# Fitting a helical minibinder to a hemerythrin domain

The site on this hemerythrin domain-containing protein from Roseomonas posed a mixed chemical problem. Leucine-rich, water-avoiding surface lay beside a stretch crowded with arginines and acids, and a 65-residue, two-helix binder had to accommodate both. All structures and binding outcomes here are computational predictions, not experimental measurements.

Target sequence: MMVETAQQEGRVLRLCDGWRDEFEQRVRVLAEEHAALRNLCDRLERIADDLPRQPAAEERQAVIRDLQSLMGRHQQREDAFLSSLLRGQGSTPLERGLLARIRWHHAQDEMHARDLSCALQAARPEGFPIGAEAMGYMLRCFFDGCRRAMAFEELAILVLARQRLSGRAAGILIQSLGSLQEP

Starting binder: MSIAEELVSLIILYTQYFFIYRQLEYKFKKSGNKKIKKILKKLKKTQKKLRKKFKKALKKFLKSF

A model of the two together, with the target as the first chain:
């Protein structure tokens, strides 16, 4: 239950409100980044579905750029946000486990994005050197893995932040988790 | 086990089953193997049950706010 508190209680209430506003902004940024990554996953899925037909050069270069830059930026911001959620109190085994799994996801996604980017860059008019079947497997491992990781991350933030989230911030995360329900 | 731990367990299981489902679905499209199709049907049923449990647990967790 969100309760509006009287302003006569002063600066303590304002600091609490400012802190919730900052968390809400961080959640909005993270949700936007996950939406961009889901868009990347959708584009990669279309490329995989169309194989052995190759994507247009412009589309191929666009997904390569996003694999190289969007992932790293997102992972850095998310790591910083998660670290801020754990500061100021001791962490439980659950909280430590959530963070460890997210870091493992980030390391795996970074490695797979690098491999996928290299494979896409190697495209030739006659096909991918690794072949269409291997390319398709590589694409699908990445975009399904990335979608799985984002869903876990969204739930983890909901759990880690808990009562520190406003109803609006929690709603943003719940809405992002909505895509979990249907492939 | 707390409701938070239940949610984490459910999302791990659901996303693992979804990932396996998608990999097997691709193999089925390439081979037409009827044994894979049968496994896919079982995985879909399990995913549906896990999704329902997750939604219920999430509702309980949100009530604790």
């Amino acid at each position: 239950m969100m309760v509006e508190t009287a302003q006569q209680e002063g600066r303590v209430l304002r600091l609490c409100d400012g802190w919730r506003d900052e968390f809400e902004q961080r959640v909005r940024v993270l949700a936007e980044e996950h939406a961009a990554l889901r868009n990347l996953c959708d584009r990669l899925e279309r490329i995989a579905d169309d194989l052995p037909r190759q994507p247009a050069a412009e589309e191929r270069q666009a997904v390569i750029r996003d694999l190289q830059s969007l992932m790293g930026r997102h992972q850095q911001r998310e790591d910083a946000f998660l670290s801020s959620l754990l500061r100021g109190q001791g962490s439980t085994p659950l909280e430590r486990g959530l963070l460890a799994r997210i870091r493992w996801h980030h390391a795996q996604d970074e490695m797979h994005a690098r491999d996928l980017s290299c494979a896409l860059q190697a495209a030739r008019p006659e096909g991918f050197p690794i072949g269409a079947e291997a390319m398709g497997y590589m694409l699908r491992c990445f975009f399904d893995g990335c979608r799985r990781a984002m869903a876990f991350e969204e739930l983890a933030i909901l759990v880690l932040a808990r009562q520190r989230l406003s109803g609006r911030a929690a709603g943003i995360l719940i809405q992002s988790l909505g895509s979990l329900q249907e492939p | 086990m707390s409701i938070a731990e239940e949610l984490v367990s459910l999302i791990i299981l659901y996303t693992q089953y979804f990932f396996i489902y998608r990999q097997l679905e691709y193999k089925f499209k390439k081979s037409g193997n009827k044994k894979i199709k049968k496994i896919l049907k079982k995985l879909k049923k399990t995913q549906k049950k896990l999704r329902k449990k997750f939604k219920k647990a999430l509702k309980k967790f949100l009530k604790s706010f």

In the starting model, binder helix 1 ran from the target's L94 and L155 to the charged region around R140, D144 and R148. Helix 2 and the binder's tail covered the target's L158, R162, I174 and L180. Each mutant was compared with the reference, meaning the best design up to that point.

## F54Y

F54Y was predicted to bind more tightly than the reference, here the starting design. In helix 2, the phenylalanine had rested against the target's L155 and L180, whereas the tyrosine kept only L180. These contacts did not explain the gain, though the added hydroxyl may have suited a position near exposed target backbone. F54Y was carried forward.

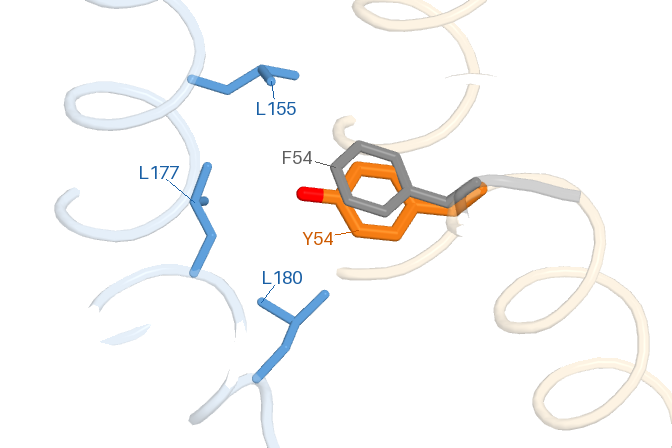
F54Y beside target L155, L177 and L180, with the old side chain gray, the new one orange and target residues blue. The close-ups each come from a single predicted structure, whose polar contacts are dashed; the text follows the consensus of the predictions, so the two can differ.

## Y54W

With Y54W, the complex was predicted to be far more loosely bound. The tyrosine had leaned on the target's L180, but the tryptophan mutant could not be placed with confidence. The larger double ring may have been too bulky for this space. Y54 stayed.

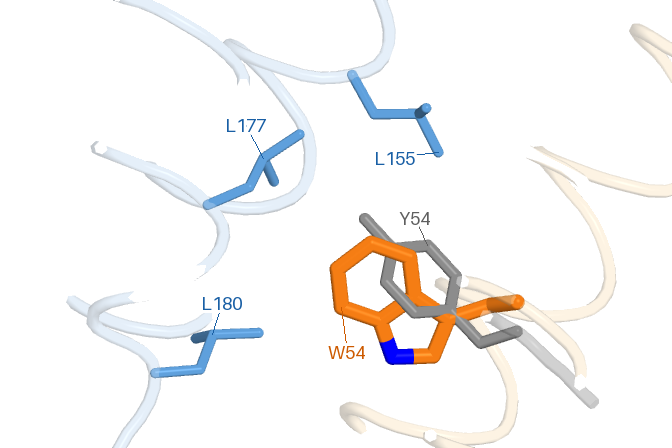
Y54W with target L155, L177 and L180.

## A4Y

In the A4Y mutant, the modelled interaction was greatly weakened. Near the start of helix 1, alanine had only grazed the target's L94 and V159. Tyrosine reached target L158 and R162 and hydrogen-bonded to the L158 backbone, but the binder sat in a different pose. The ring probably did not fit the original arrangement, and the mutation was dropped.

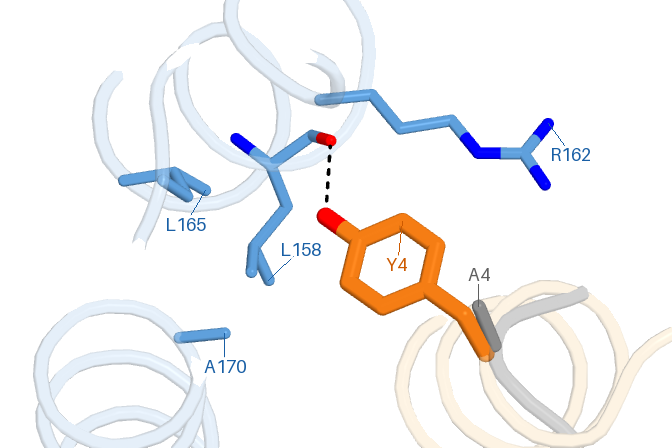
A4Y near target L158, R162, L165 and A170, with the old binder overlaid on the new pose.

## Y14I

Introduced into helix 1, Y14I sharply lowered the predicted affinity. Tyrosine had lain against the target's L180 and hydrogen-bonded to the Q181 backbone, while isoleucine scarcely reached L180. Binder R51 picked up a bond to that backbone, but binder R22 lost its salt bridge to target D144. A short, nonpolar side chain apparently could not replace the tyrosine, which was retained.

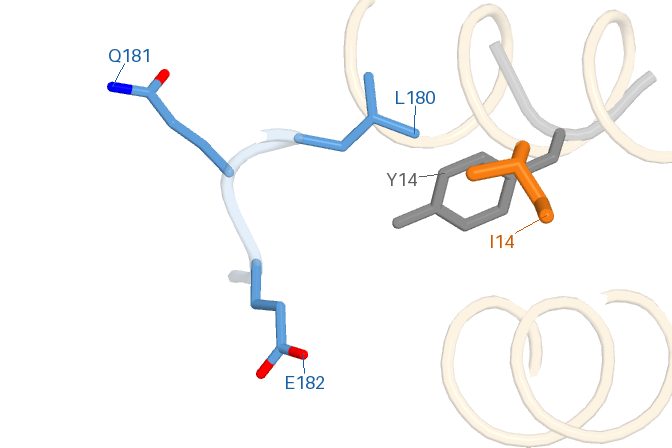
Y14I with target L180, Q181 and E182.

## Y14L

Y14L was flagged by the model as probably much looser than the reference. Leucine gave up the tyrosine's contacts with target L180 and Q181 and only brushed R148 and P183. Some new packing appeared elsewhere, but binder R22 lost its salt bridge to target E45. Together with Y14I, this suggested that hydrophobicity alone was insufficient, and that the ring's reach, its hydroxyl or both mattered. Y14 stayed.

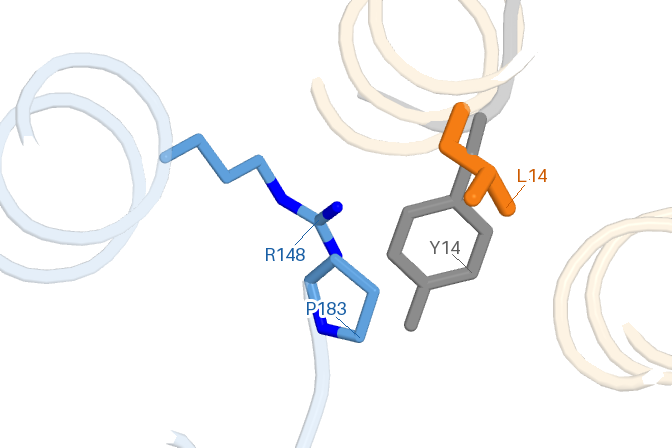
Y14L near target R148 and P183, with the old binder overlaid on the new pose.

## Y26I

With Y26I, the modelled complex seemed far more loosely bound. Late in helix 1, the tyrosine had lain against the target's Y137 and R140, and the mutant yielded no reliable placement. Aromatic rings can pair with other rings and with arginine's flat charged group, which branched isoleucine probably could not mimic. The mutation was discarded.

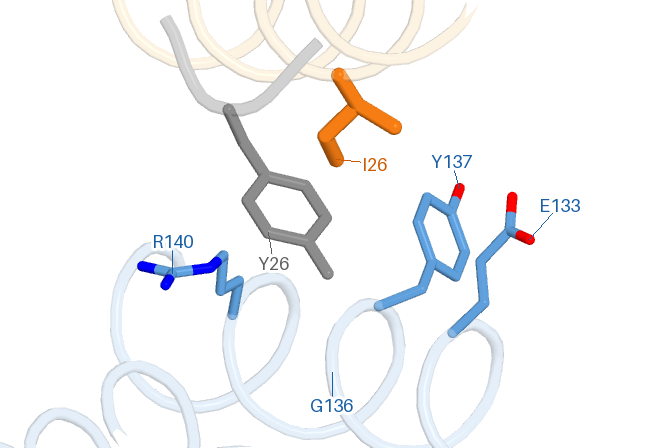
Y26I with target E133, G136, Y137 and R140.

## E5R

In the E5R mutant, the predicted interaction was severely weakened. The glutamate, early in helix 1, had touched the target's L94, and with arginine the binding mode became uncertain. That nonpolar contact offered little explanation, although extra positive charge may have been unwelcome between a lysine-rich binder and an arginine-rich site. E5 was kept.

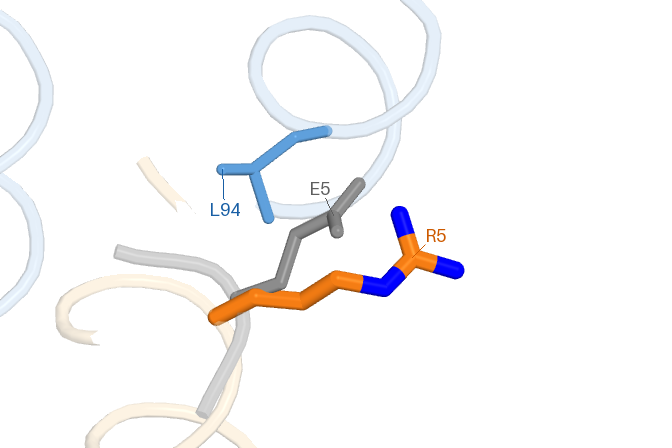
E5R beside target L94.

## K27R

K27R left the predicted affinity about the same. This helix 1 lysine had only skimmed the target's Y137, and arginine settled more fully against it. The charge was unchanged, and the added contact at the interface's edge seemed to count for little. The reference kept K27.

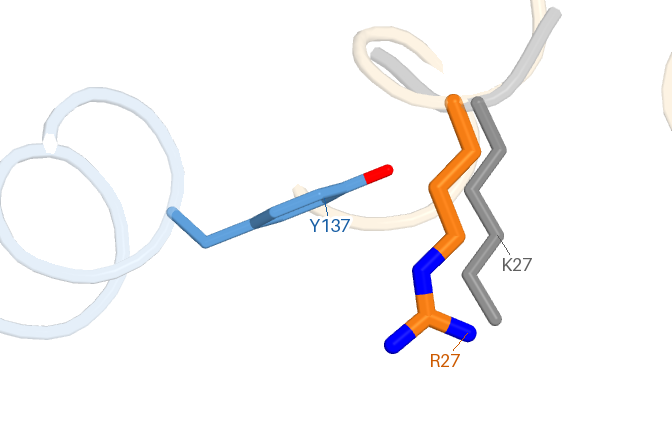
K27R beside target Y137.

## Y54D

Y54D was expected to bind far more loosely than the reference. The ring that had met the target's L180 was gone, and no dependable pose emerged. A short carboxylate among leucines would shed water with little in return. With phenylalanine and tryptophan also considered, the position appeared to prefer a single aromatic ring, ideally with a hydroxyl. Y54 remained.

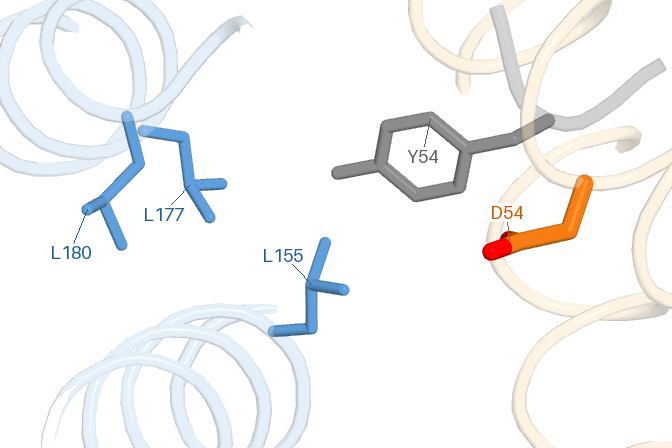
Y54D with target L155, L177 and L180.

## Q23S

With Q23S, the complex was computed to be much more loosely bound. The helix 1 glutamine had made only glancing contact with the target's R140, C141 and D144, yet the serine mutant had no trustworthy pose. Such light contacts did not account for the loss. Serine's weaker tendency to form helices may have contributed. Q23 was retained.

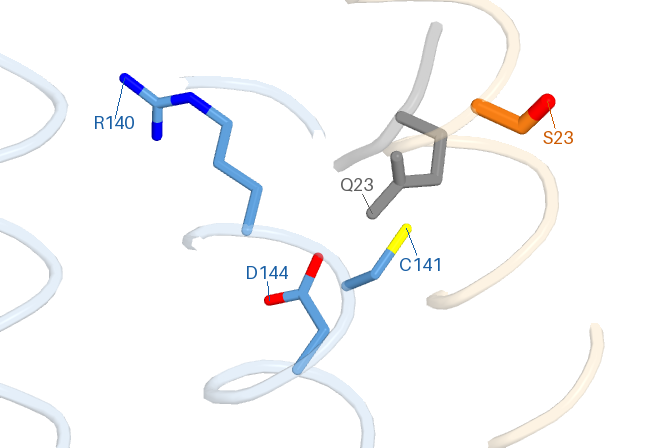
Q23S with target R140, C141 and D144.

## R51K

In the R51K mutant, the modelled interaction was weakened. In helix 2, arginine had both nestled against the target's E182 and formed a salt bridge with it. Lysine preserved only the salt bridge, which suggested that arginine's broad end group supplied something beyond charge. R51 stayed.

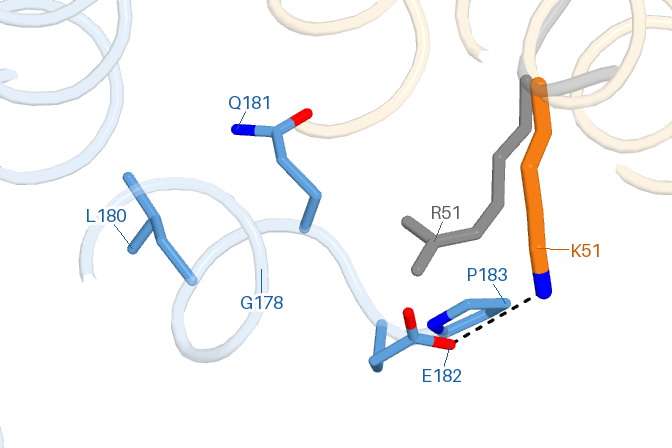
R51K beside the target's end segment, including L180, Q181 and E182.

## I11Q

Introduced into helix 1, I11Q improved the predicted affinity. Isoleucine had sat against the target's A151, F152 and L155. Glutamine kept the F152 and L155 contacts and hydrogen-bonded to the A151 backbone, so its amide seemed to find a polar partner within a nonpolar patch. Binder T15 and the I12 backbone also gained hydrogen bonds to target R148, while binder Y14 lost its bond to target Q181. The gain may therefore have reflected a wider adjustment. I11Q joined F54Y in the reference.

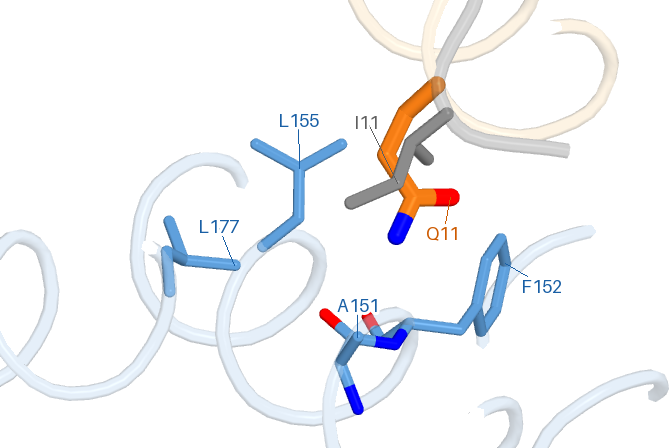
I11Q with target A151, F152, L155 and L177.

## Y26F

Y26F was probably indistinguishable from the reference in modelled binding. Tyrosine had contacted the target's R140 in this reference, and phenylalanine covered G136 and Y137 as well. Set beside Y26I, the result implied that the ring mattered and the hydroxyl was dispensable. The mutation was not adopted.

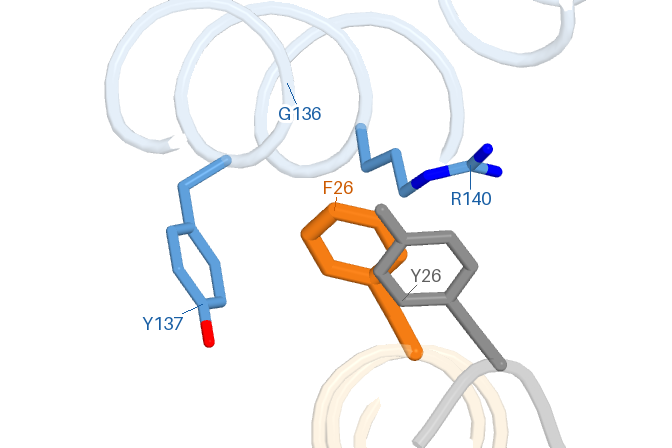
Y26F with target G136, Y137 and R140.

## F65Y

With F65Y, the predicted complex seemed about as tightly bound. At the binder's last position, both rings rested on the target's L158 and R162. Tyrosine added hydrogen bonds to their backbones, and its own backbone bonded to target Q163. At an exposed chain end, such bonds may merely have replaced bonds to water. F65 was kept.

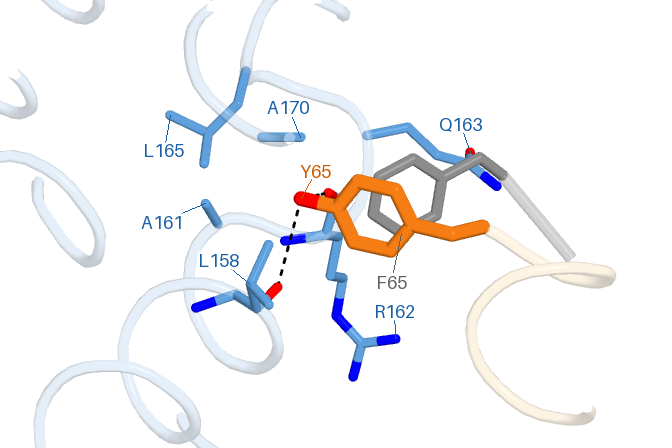
F65Y near target L158, R162 and Q163.

## Q16D

In the Q16D mutant, the predicted interaction was strengthened. Midway along helix 1, glutamine had hardly reached the target's R148, whereas aspartate formed salt bridges with both R101 and R148. Binder I12 and T15 lost their hydrogen bonds to R148, and binder Y14 regained its hold on target L180 and Q181. Placing an acid between the arginines probably outweighed the losses. Q16D was carried forward.

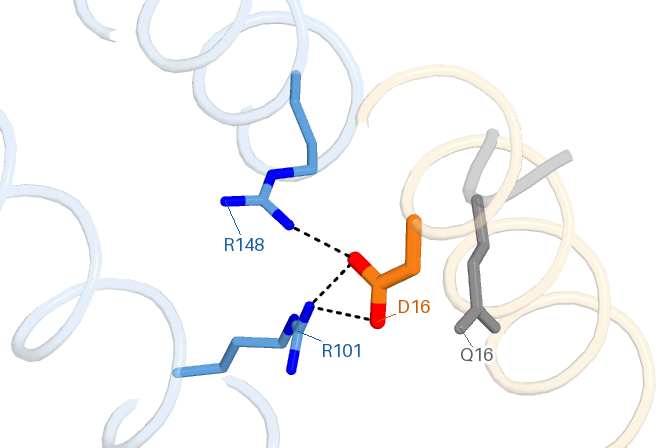
Q16D with target R101 and R148.

## The final design and what the target favored

The best design carried I11Q+Q16D+F54Y. It was predicted to bind far better than the start, with a confidently modelled interface.

Final binder: MSIAEELVSLQILYTDYFFIYRQLEYKFKKSGNKKIKKILKKLKKTQKKLRKKYKKALKKFLKSF

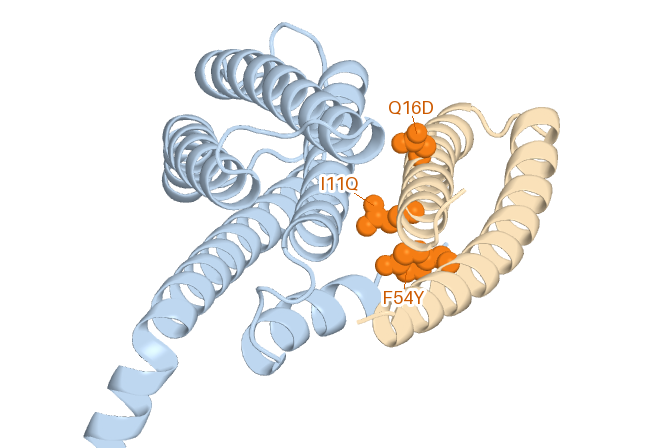
The final complex, with the target pale blue, the binder pale orange and side chains differing from the start as orange spheres.

The predictions favored a nonpolar base with well-placed polar groups. Binder L7, V8 and I12 covered the target's L98, F152 and L155, while binder L58, F61, L62 and F65 covered target L158, V159, I174 and L177. Of these binder positions, only 65 was varied. Within that surface, glutamine at binder position 11 was preferred to isoleucine and reached the target's A151 backbone.

Tyrosine was favored at binder positions 14 and 54. In the final model, both met target L180 and hydrogen-bonded to target backbone, at Q181 and L177 respectively. Binder position 26 appeared to need an aromatic ring against target R140, with tyrosine and phenylalanine serving about equally.

Among charged groups, the predictions favored aspartate at binder position 16, facing target R101 and R148, and arginine over lysine at 51, facing target E182. Binder R22 bridged target E45 and D144, though it was never mutated.

The models argued against aliphatic replacements for binder Y14 or Y26, tryptophan or aspartate at 54, a bulky ring at 4, arginine at 5 and serine at 23. Extra contacts at the edges, as at binder positions 27 and 65, brought no clear predicted benefit.